The target is a META domain-containing protein from an unclassified Sulfurovum, and the sequence used here may be a single domain of it.

Target: MLNKKSLIATLLVSLCTSSLSAQTKSVDLDDLHGNWHLRTMDGKDVRKARAILDFDAKNMKLNGFDGCNRMSSELKTNNETLKSTKLAATRMGCRQSIHSYVRKRLHRTVKEGFTVTEATQNGIEGILVKSSKHELFFKWMSS

The binder is a nanobody (VHH) of 113 residues.

Starting design: QVQLQESGGGLVQAGGSLRLSCAASGNIDSPLRMGWYRQAPGKEREFVAAISRGGRTEYADSVKGRFTISRDNAKNTVYLQMNSLKPEDTAVYYCASGSGYYWGQGTQVTVSS

Backbone model:
């Protein structure tokens, strides 16, 4: 009698378990509380934009500086995914180049939804904010 | 950069206790989580315990109820209190950042029967 069904099931299970074993642990929302300085965006050094995310975990708010303007929003969570809603920003002029590059992509990232994991880049411990389109690395700012 | 230095290892009889310390120096703005791992001869390094900056803890099933992790953020130091030690707890114990990037040199724990 044929036993091909068991071979197929074994291969599928092996592939699934292999991909799961490489996951980094999500950062608990309460540990995000405070200010985080954007260092890289999609592998590019963007520190000159001086962008900041400010997580207010107690009041469920996500505020900051988008490279050009101050911004404010409500923070929502669905499982491990975070999202800004009601995002508003001041409308001061925006410097060409790195500042406008960061603003556009930071807004996109927080509006579309993102996950947060611990990471290290060039010896700097921080968080990796990852959406479907962008990967942002932040370092915690002591107040 | 962050430097991690373990201390407190040694030889202890089964049923005994030890307290490990891990002092972190350098850029003290990080890491978000700190943890303990161990490696017995011929085995892969395994997770023991972790603690977040806010004090939330996680333990491997094999040590729950016997080991307690704690953290002093002002001293940037993490502790592992090990009670009811068993011969199978014998290993080199490593302190590590939550990202897995920074590791200490390790401290030997030997539990005799």
């Amino acid at each position: 009698m044929l036993n091909k069904k068991s071979l197929i099931a074994t291969l599928l299970v092996s592939l699934c378990t292999s991909s799961l074993s490489a996951q980094t642990k999500s950062v608990d929302l309460d540990d995000l509380h405070g200010n985080w300085h954007l260092r890289t965006m999609d592998g590019k050094d963007v520190r000159k934009a001086r962008a900041i995310l400010d997580f207010d975990a107690k009041n469920m708010k996500l505020n900051g500086f988008d490279g050009c303007n101050r911004m404010s929003s409500e923070l929502k969570t669905n499982n491990e995914t975070l999202k800004s809603t009601k995002l508003a920003a001041t409308r001061m002029g925006c410097r060409q180049s790195i500042h406008s590059y960061v603003r556009k992509r930071l807004h996109r990232t927080v509006k579309e939804g993102f996950t947060v994991t611990e990471a290290t880049q060039n010896g700097i411990e921080g968080i990796l904010v990852k959406s479907s389109k962008h990967e942002l690395f932040f370092k915690w700012m002591s107040s | 950069q962050v430097q991690l230095q373990e201390s407190g290892g040694g030889l202890v009889q089964a049923g005994g206790s030890l307290r490990l310390s891990c002092a972190a120096s350098g850029n003290i703005d990080s890491p978000l989580r700190m943890g303990w791992y161990r490696q017995a001869p011929g085995k892969e390094r395994e997770f023991v315990a972790a603690i977040s900056r806010g004090g939330r803890t996680e333990y491997a099933d094999s040590v729950k109820g016997r080991f307690t992790i704690s953290r002093d953020n002002a001293k940037n130091t993490v502790y592992l209190q090990m009670n009811s030690l068993k011969p199978e707890d014998t290993a080199v114990y490593y302190c590590a950042s939550g990202s897995g990037y920074y590791w200490g040199q390790g401290t030997q724990v030997t539990v005799s029967s």

Numbering runs sequentially along each chain, with no antibody scheme applied. The site on the target combines a helix and loop around D28, D30 and D31 with strands carrying W36, E118, T120, E125 and W140. It is largely acidic, with some nonpolar surface.

None of these binders has been made or assayed; all structures and binding effects are predictions. Each candidate is built on and compared with the working design, the best one up to that point.

## Candidate 1: R56K

Variant R56K -> predicted affinity parity. In CDR2, R56 forms salt bridges with the target's D28, D30 and D31. Lysine keeps the charge but lacks arginine's broad guanidinium group, and in a slightly different pose it pairs only with D28. The wider network therefore seems dispensable. The working design keeps R56.

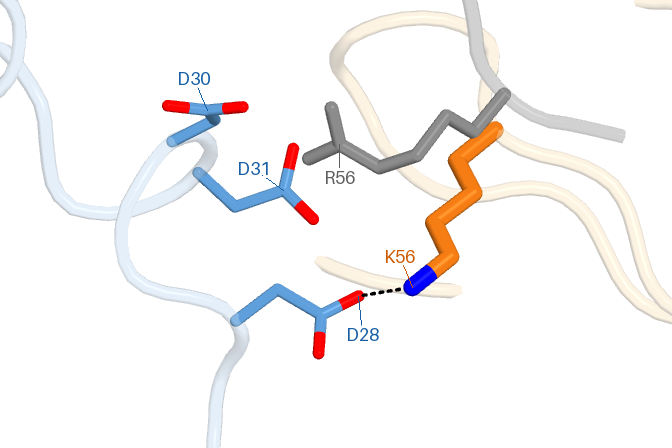
R56K beside target D28, D30 and D31, with the old side chain in gray, the new one in orange and target residues in blue. In every panel, a dashed line is a polar contact in that particular model; a bond that most other predictions lack is treated as absent in the text.

## Candidate 2: S99H/Y101H/Y102L

Variant S99H/Y101H/Y102L, modelled against the target: a loss in affinity. All three positions lie in CDR3. Before mutation, S99 hydrogen bonds to target T120 and E125, Y101 rests against target T120 and G123, and Y102 hydrogen bonds to the G123 backbone. The variant cannot be placed reliably, and no single mutation can be blamed. All three are dropped.

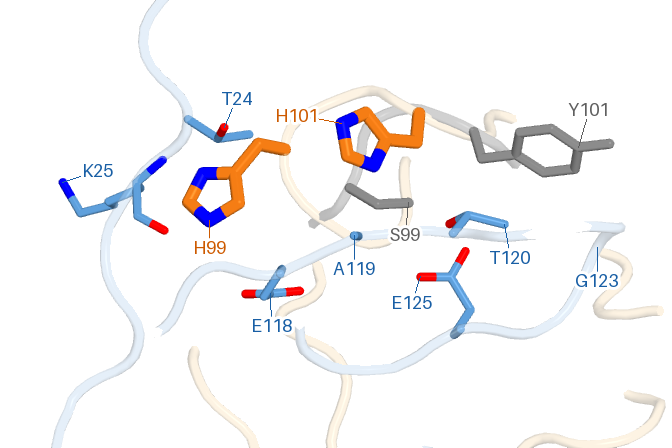
S99H and Y101H laid onto the earlier pose, near target E118, A119, T120, G123 and E125.

## Candidate 3: R53Y

Following R53Y, the target is predicted to be bound less well than by the working design. R53 in CDR2 lies against the target's W140, and the tyrosine variant has no dependable pose. Arginine may suit this spot because it is flexible and positive, able to lie along an aromatic ring in acidic surroundings. R53 stays.

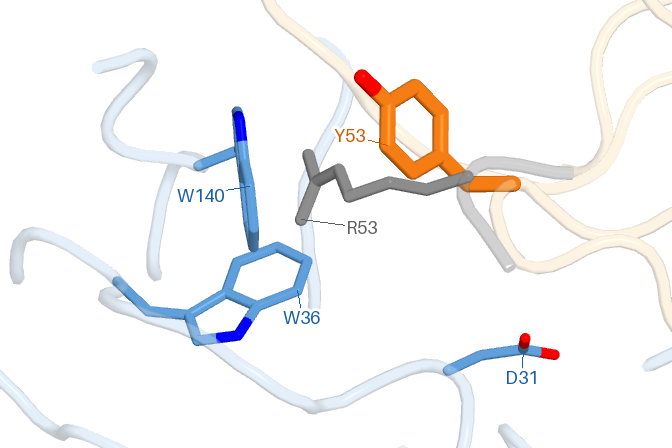
R53Y with target D31, W36 and W140.

## Candidate 4: G54L

Bearing G54L, the binder is expected to bind with about unchanged strength. G54 in CDR2 hydrogen bonds to target D31 through its backbone, and leucine preserves that bond while touching target D30. The binder also moves, letting its R53 bond to the backbone of target H33. There is evidently room for a side chain, though a hydrocarbon beside aspartate seems to add little. G54 is retained.

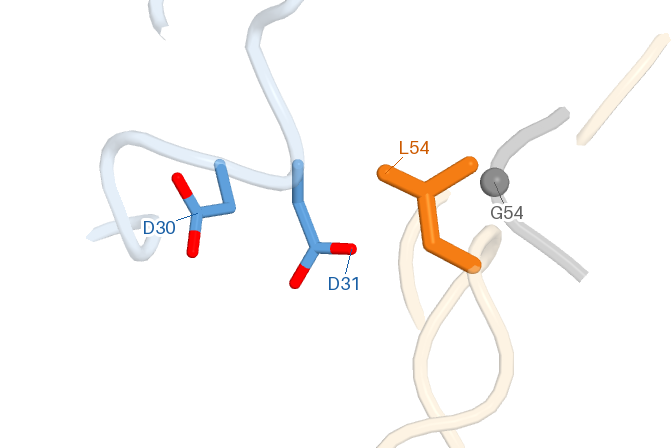
G54L with target D30 and D31.

## Candidate 5: L32Y/G54R/R56H

With L32Y/G54R/R56H, predicted binding weakens. The binder's L32, in CDR1, sits against target V27, W36 and E118, while G54 and R56 engage the target's aspartates. The model settles on no clear pose for the variant. Tyrosine could crowd the leucine's site and histidine is a poor salt-bridge partner, but these effects cannot be separated. The set is discarded.

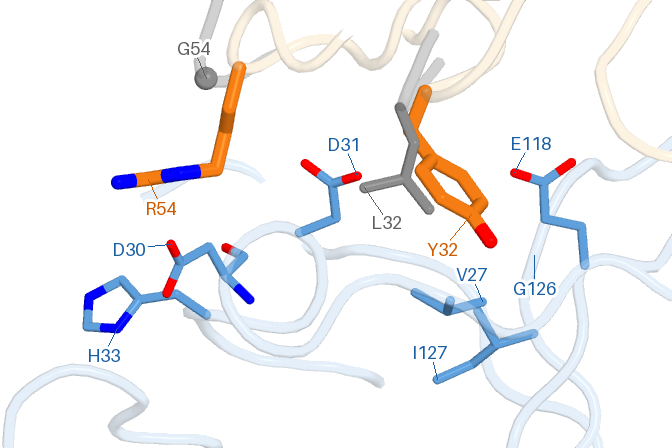
L32Y and G54R among target V27, D30, D31, H33, E118, G126 and I127.

## Candidate 6: L32R

Were the binder to take on L32R, the predicted result would be a loss of binding. The variant's placement is uncertain, but here the mutation stands alone. Leucine covers the nonpolar V27 and W36 of the target, and a long charged side chain probably fits poorly there, even with target E118 nearby. L32 stays.

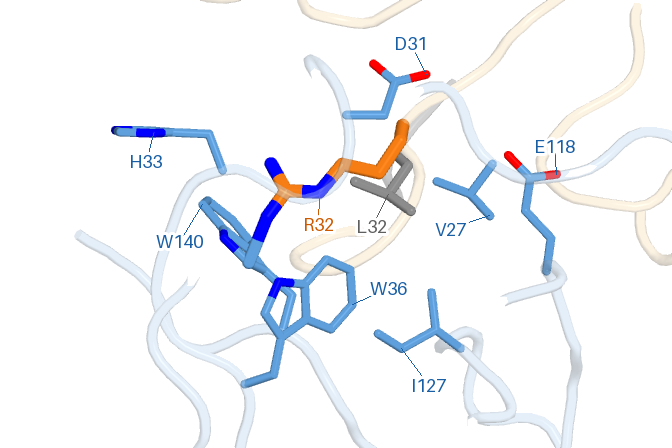
L32R among target V27, D31, H33, W36, E118, I127 and W140.

## Candidate 7: G98H

Variant G98H -> predicted affinity gain. G98 in CDR3 only grazes target E118. Histidine lies against target T120 and E125 and bonds to T120 through its backbone, plausibly filling space that glycine left empty.

The interface rearranges as well. Binder L32 leaves target W36 for E125, S99 swaps its bond to target T120 for one to E118, and S97 lets go of target E125. G98H enters the working design.

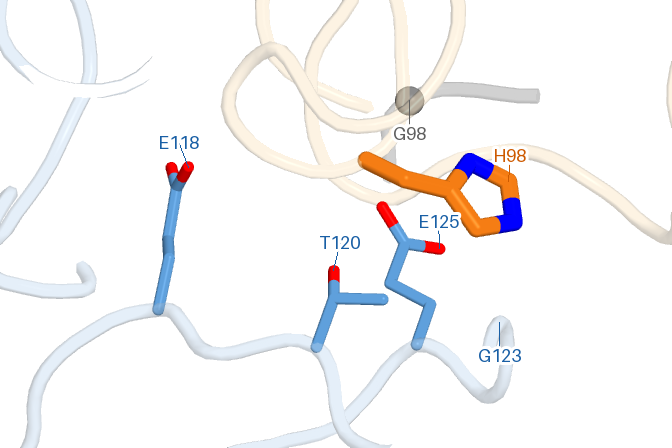
G98H with target E118, T120, G123 and E125.

## Candidate 8: S52R/R56K/Y102K

Variant S52R/R56K/Y102K, modelled against the target: a large loss in affinity. In the working design, S52 in CDR2 hydrogen bonds to target D31, R56 pairs with target D28, and Y102 touches target G123. No credible pose emerges for the variant. R56K was neutral in the starting design, which casts suspicion on the other two without settling it. Extra positive charge is not enough on this acidic surface, and none of the three is kept.

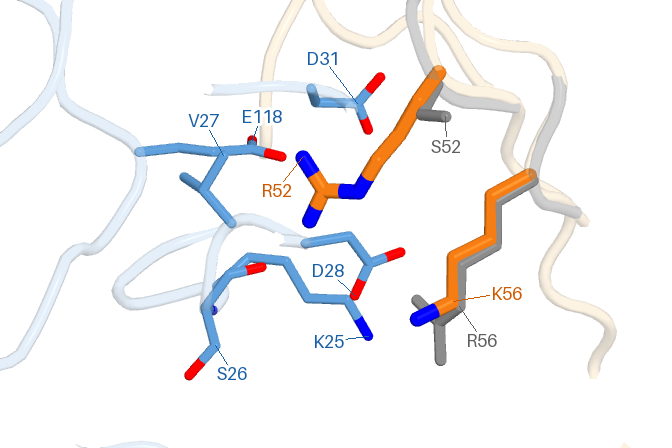
S52R and R56K laid onto the earlier pose, near target K25, V27, D28, D31 and E118.

## Candidate 9: S97T/S99T/Y101T

Following S97T/S99T/Y101T, the target is predicted to be bound better than by the working design. In CDR3, S97 had no lasting contact, whereas T97 touches target E125. S99 bonded to target E118; T99 bonds to T120 and E125 and nestles against E118 and A119. T101 adds a hydrogen bond to target T120, which Y101 merely touched.

In the new pose, binder L32 returns from target E125 to W36. Threonine offers both a hydroxyl and a methyl and favors extended backbones, which may suit these target strands. The credit is shared, and all three are carried forward.

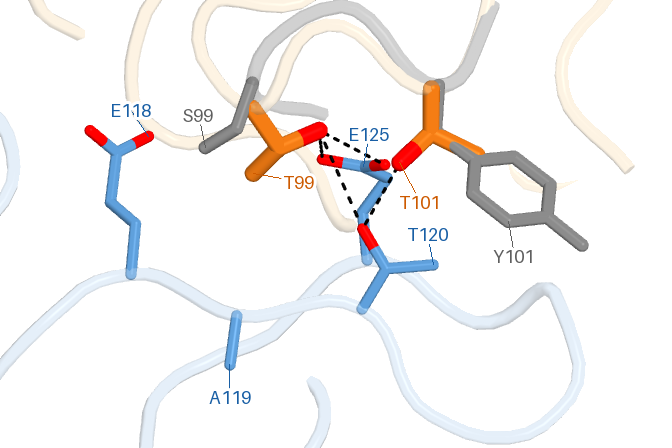
S99T and Y101T with target E118, A119, T120 and E125, the old binder laid onto the new pose.

## Candidate 10: D29G

Bearing D29G, the binder is expected to bind more strongly. D29 in CDR1 began with a salt bridge to target K139, but by now only brushes target W140 and S142. Glycine itself makes little contact. Its neighbors do more as the binder resettles: I28 forms a backbone-to-backbone hydrogen bond with target E125, and S30 meets target W140. Glycine probably lets the loop adopt a shape that allows this. D29G joins the working design.

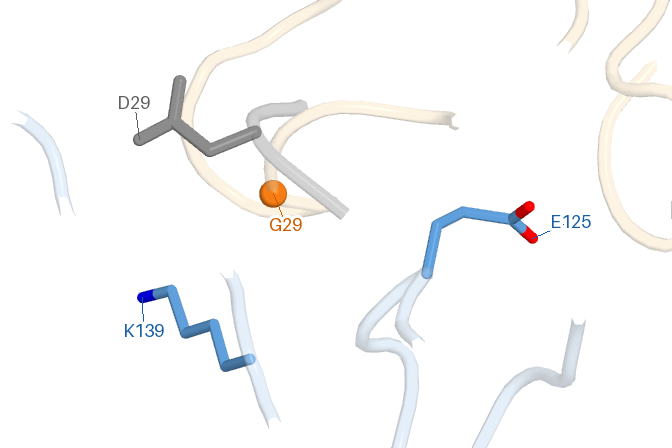
D29G with target E125 and K139, the old binder laid onto the new pose.

## Candidate 11: G29A

With G29A, predicted binding weakens sharply. Alanine holds no steady contact, and the altered pose loses the bond from binder I28 to target E125, along with those from binder R33 and H98 to target E118. Since neutral alanine also fares poorly, the benefit of D29G is unlikely to be simple charge removal. Glycine's backbone freedom or lack of bulk fits both results, and G29 stays.

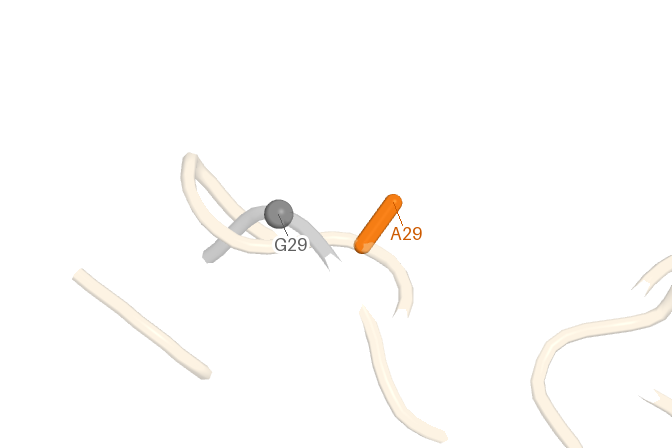
G29A, with the old binder laid onto the new pose and no target residue close enough to be drawn.

## Candidate 12: S52G

Were the binder to take on S52G, the predicted result would be an improvement in binding. Serine's hydrogen bond to target D31 disappears, but the backbone of binder R53 now bonds to D31, and T97 gains a bond to target E125. Removing the side chain may let the CDR2 backbone approach the aspartate more easily. S52G is adopted.

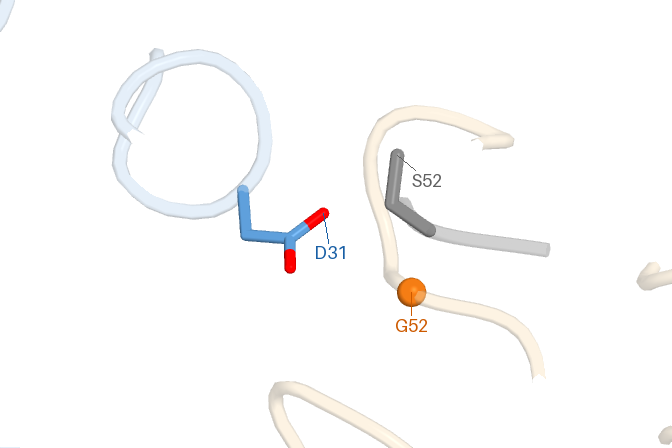
S52G with target D31.

## Candidate 13: I28V/G54Y/R56Q

Variant I28V/G54Y/R56Q -> predicted affinity loss, a large one. The original residues engage the target's E125 (binder I28), D31 (G54) and D28 (R56), and the variant has no trustworthy pose. Glutamine cannot keep the salt bridge to D28, but the shorter valine or bulky tyrosine could also be responsible. The working design is unchanged.

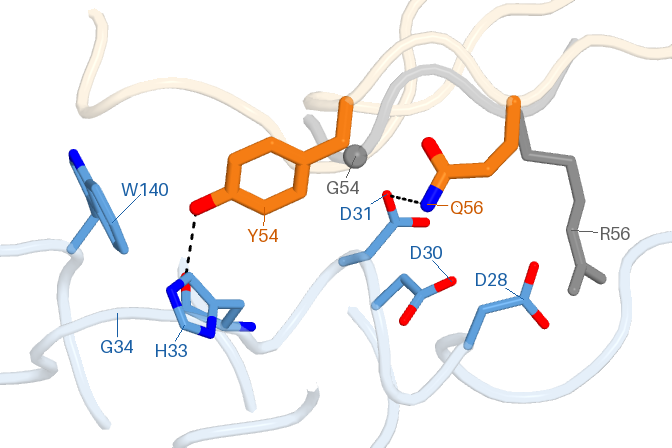
G54Y and R56Q near target D28, D30, D31, H33 and W140.

## Candidate 14: P31S/L32R/Y102G

Variant P31S/L32R/Y102G, modelled against the target: a large loss in affinity. Binder P31 in CDR1 leans on target E125, L32 sits among target V27, D31, W36, E118 and I127, and Y102 bonds to the target's G123 backbone. The variant cannot be positioned with confidence. L32R was already unfavorable alone, and losing the rigid proline and the tyrosine ring may add to that. All three are dropped.

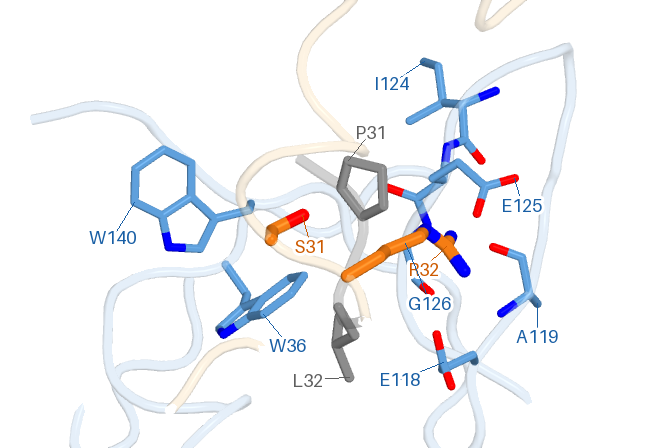
L32R and P31S laid onto the earlier pose, near target W36, E118, E125 and W140.

## Candidate 15: R33E

Following R33E, the target is predicted to be bound less well than by the working design. R33 in CDR1 forms a salt bridge with target D31 and a backbone hydrogen bond with target E118. Glutamate keeps the backbone bond but loses the salt bridge and puts a negative charge beside E118, which also loses its bond to binder H98. New contacts from binder L32 and R53 do not compensate. Charge reversal is the likely cause, and R33 stays.

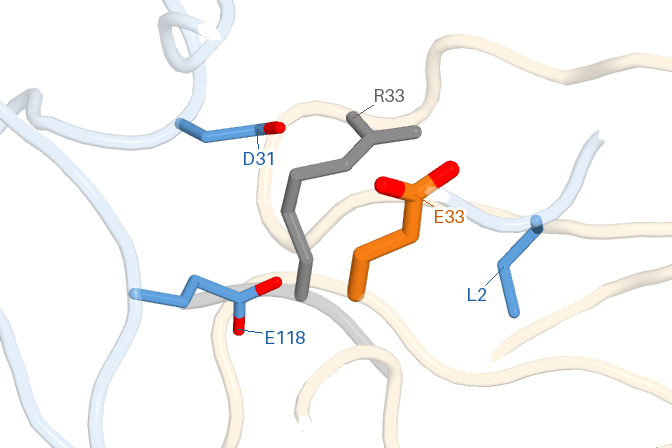
R33E with target L2, D31 and E118.

## Candidate 16: Y102E

Bearing Y102E, the binder is expected to bind much less strongly. Y102 lies across target G123 and E125 and hydrogen bonds to the G123 backbone, while glutamate finds no stable partner. It lacks the flat ring and may be repelled by E125. New bonds from binder N27 to target K139 and from T101 to target E125 fail to offset this. Y102 is retained.

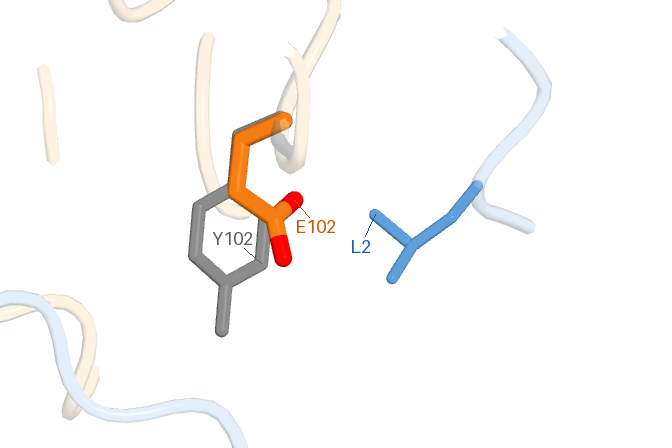
Y102E with target L2, the old binder laid onto the new pose.

## Candidate 17: T97R

With T97R, predicted binding weakens greatly. T97 both touches and hydrogen bonds to target E125. Arginine could in principle pair with that glutamate, yet the model finds no convincing pose. The space probably suits a short side chain, so that size outweighs charge. T97 stays.

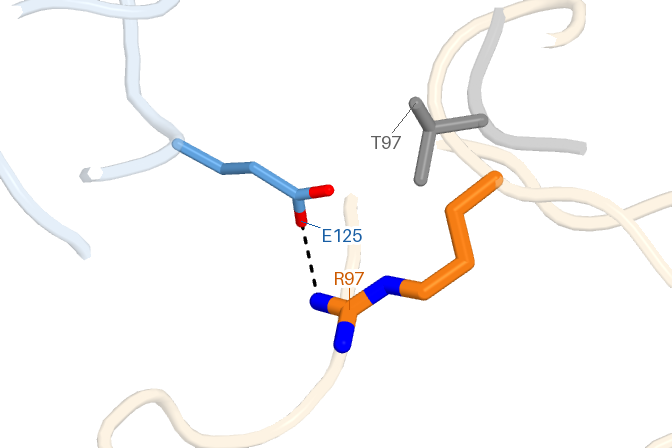
T97R with target E125.

## Candidate 18: I28N

Were the binder to take on I28N, the predicted result would be a large loss of binding. I28 rests against target E125 and pairs with its backbone. Asparagine instead touches target I124 and K139, and in the displaced pose binder P31 and T97 lose their contact and hydrogen bond with E125, respectively. The branched, nonpolar isoleucine may hold the backbone in position for pairing. I28 is kept.

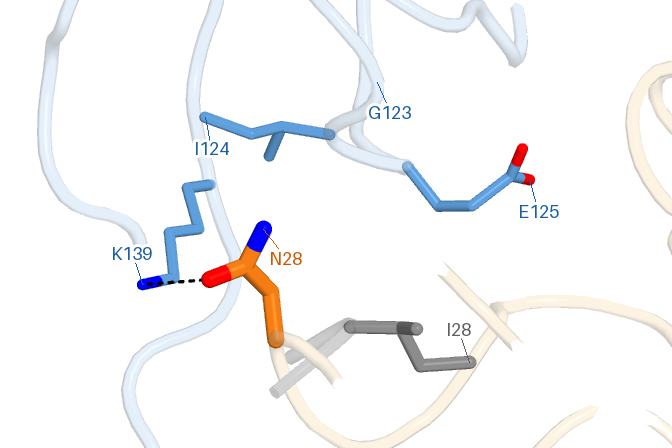
I28N with target G123, I124, E125 and K139.

## The final design

The best design is candidate 12, which carries D29G/S52G/S97T/G98H/S99T/Y101T. It is predicted to bind far better than the starting design, and its interface is modelled with confidence.

Final design: QVQLQESGGGLVQAGGSLRLSCAASGNIGSPLRMGWYRQAPGKEREFVAAIGRGGRTEYADSVKGRFTISRDNAKNTVYLQMNSLKPEDTAVYYCATHTGTYWGQGTQVTVSS

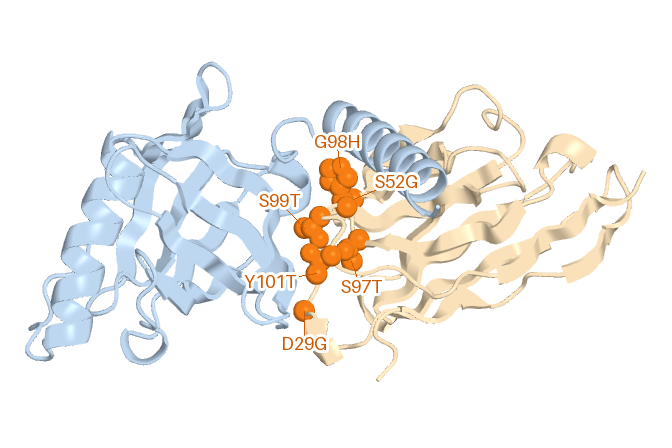
The whole final complex, with the target in pale blue, the binder in pale orange and the side chains that differ from the start as orange spheres.

## What the target wants

The predictions favor a binder that gathers CDR1 and CDR3 around the target's E118, T120 and E125. In CDR3 that means histidine at 98, short hydroxyl-bearing threonines at 97, 99 and 101 (introduced as a set), and tyrosine at 102 over target G123. In CDR1 it means isoleucine at 28 for backbone pairing with target E125, glycine at 29, leucine at 32 against the target's nonpolar V27, W36 and I127, and arginine at 33 facing target D31.

In CDR2, the predictions favor glycine at 52, which leaves the backbone to bond with target D31, and arginine at 53 against target W140. Positions 54 and 56 look more tolerant, accepting leucine and lysine respectively in the starting design.

They disfavor acidic residues at binder positions 33 and 102, arginine at 32 or 97, tyrosine at 53, asparagine at 28, and even a methyl group at 29. Although the site is acidic, positive charge appears useful only where the side chain also fits.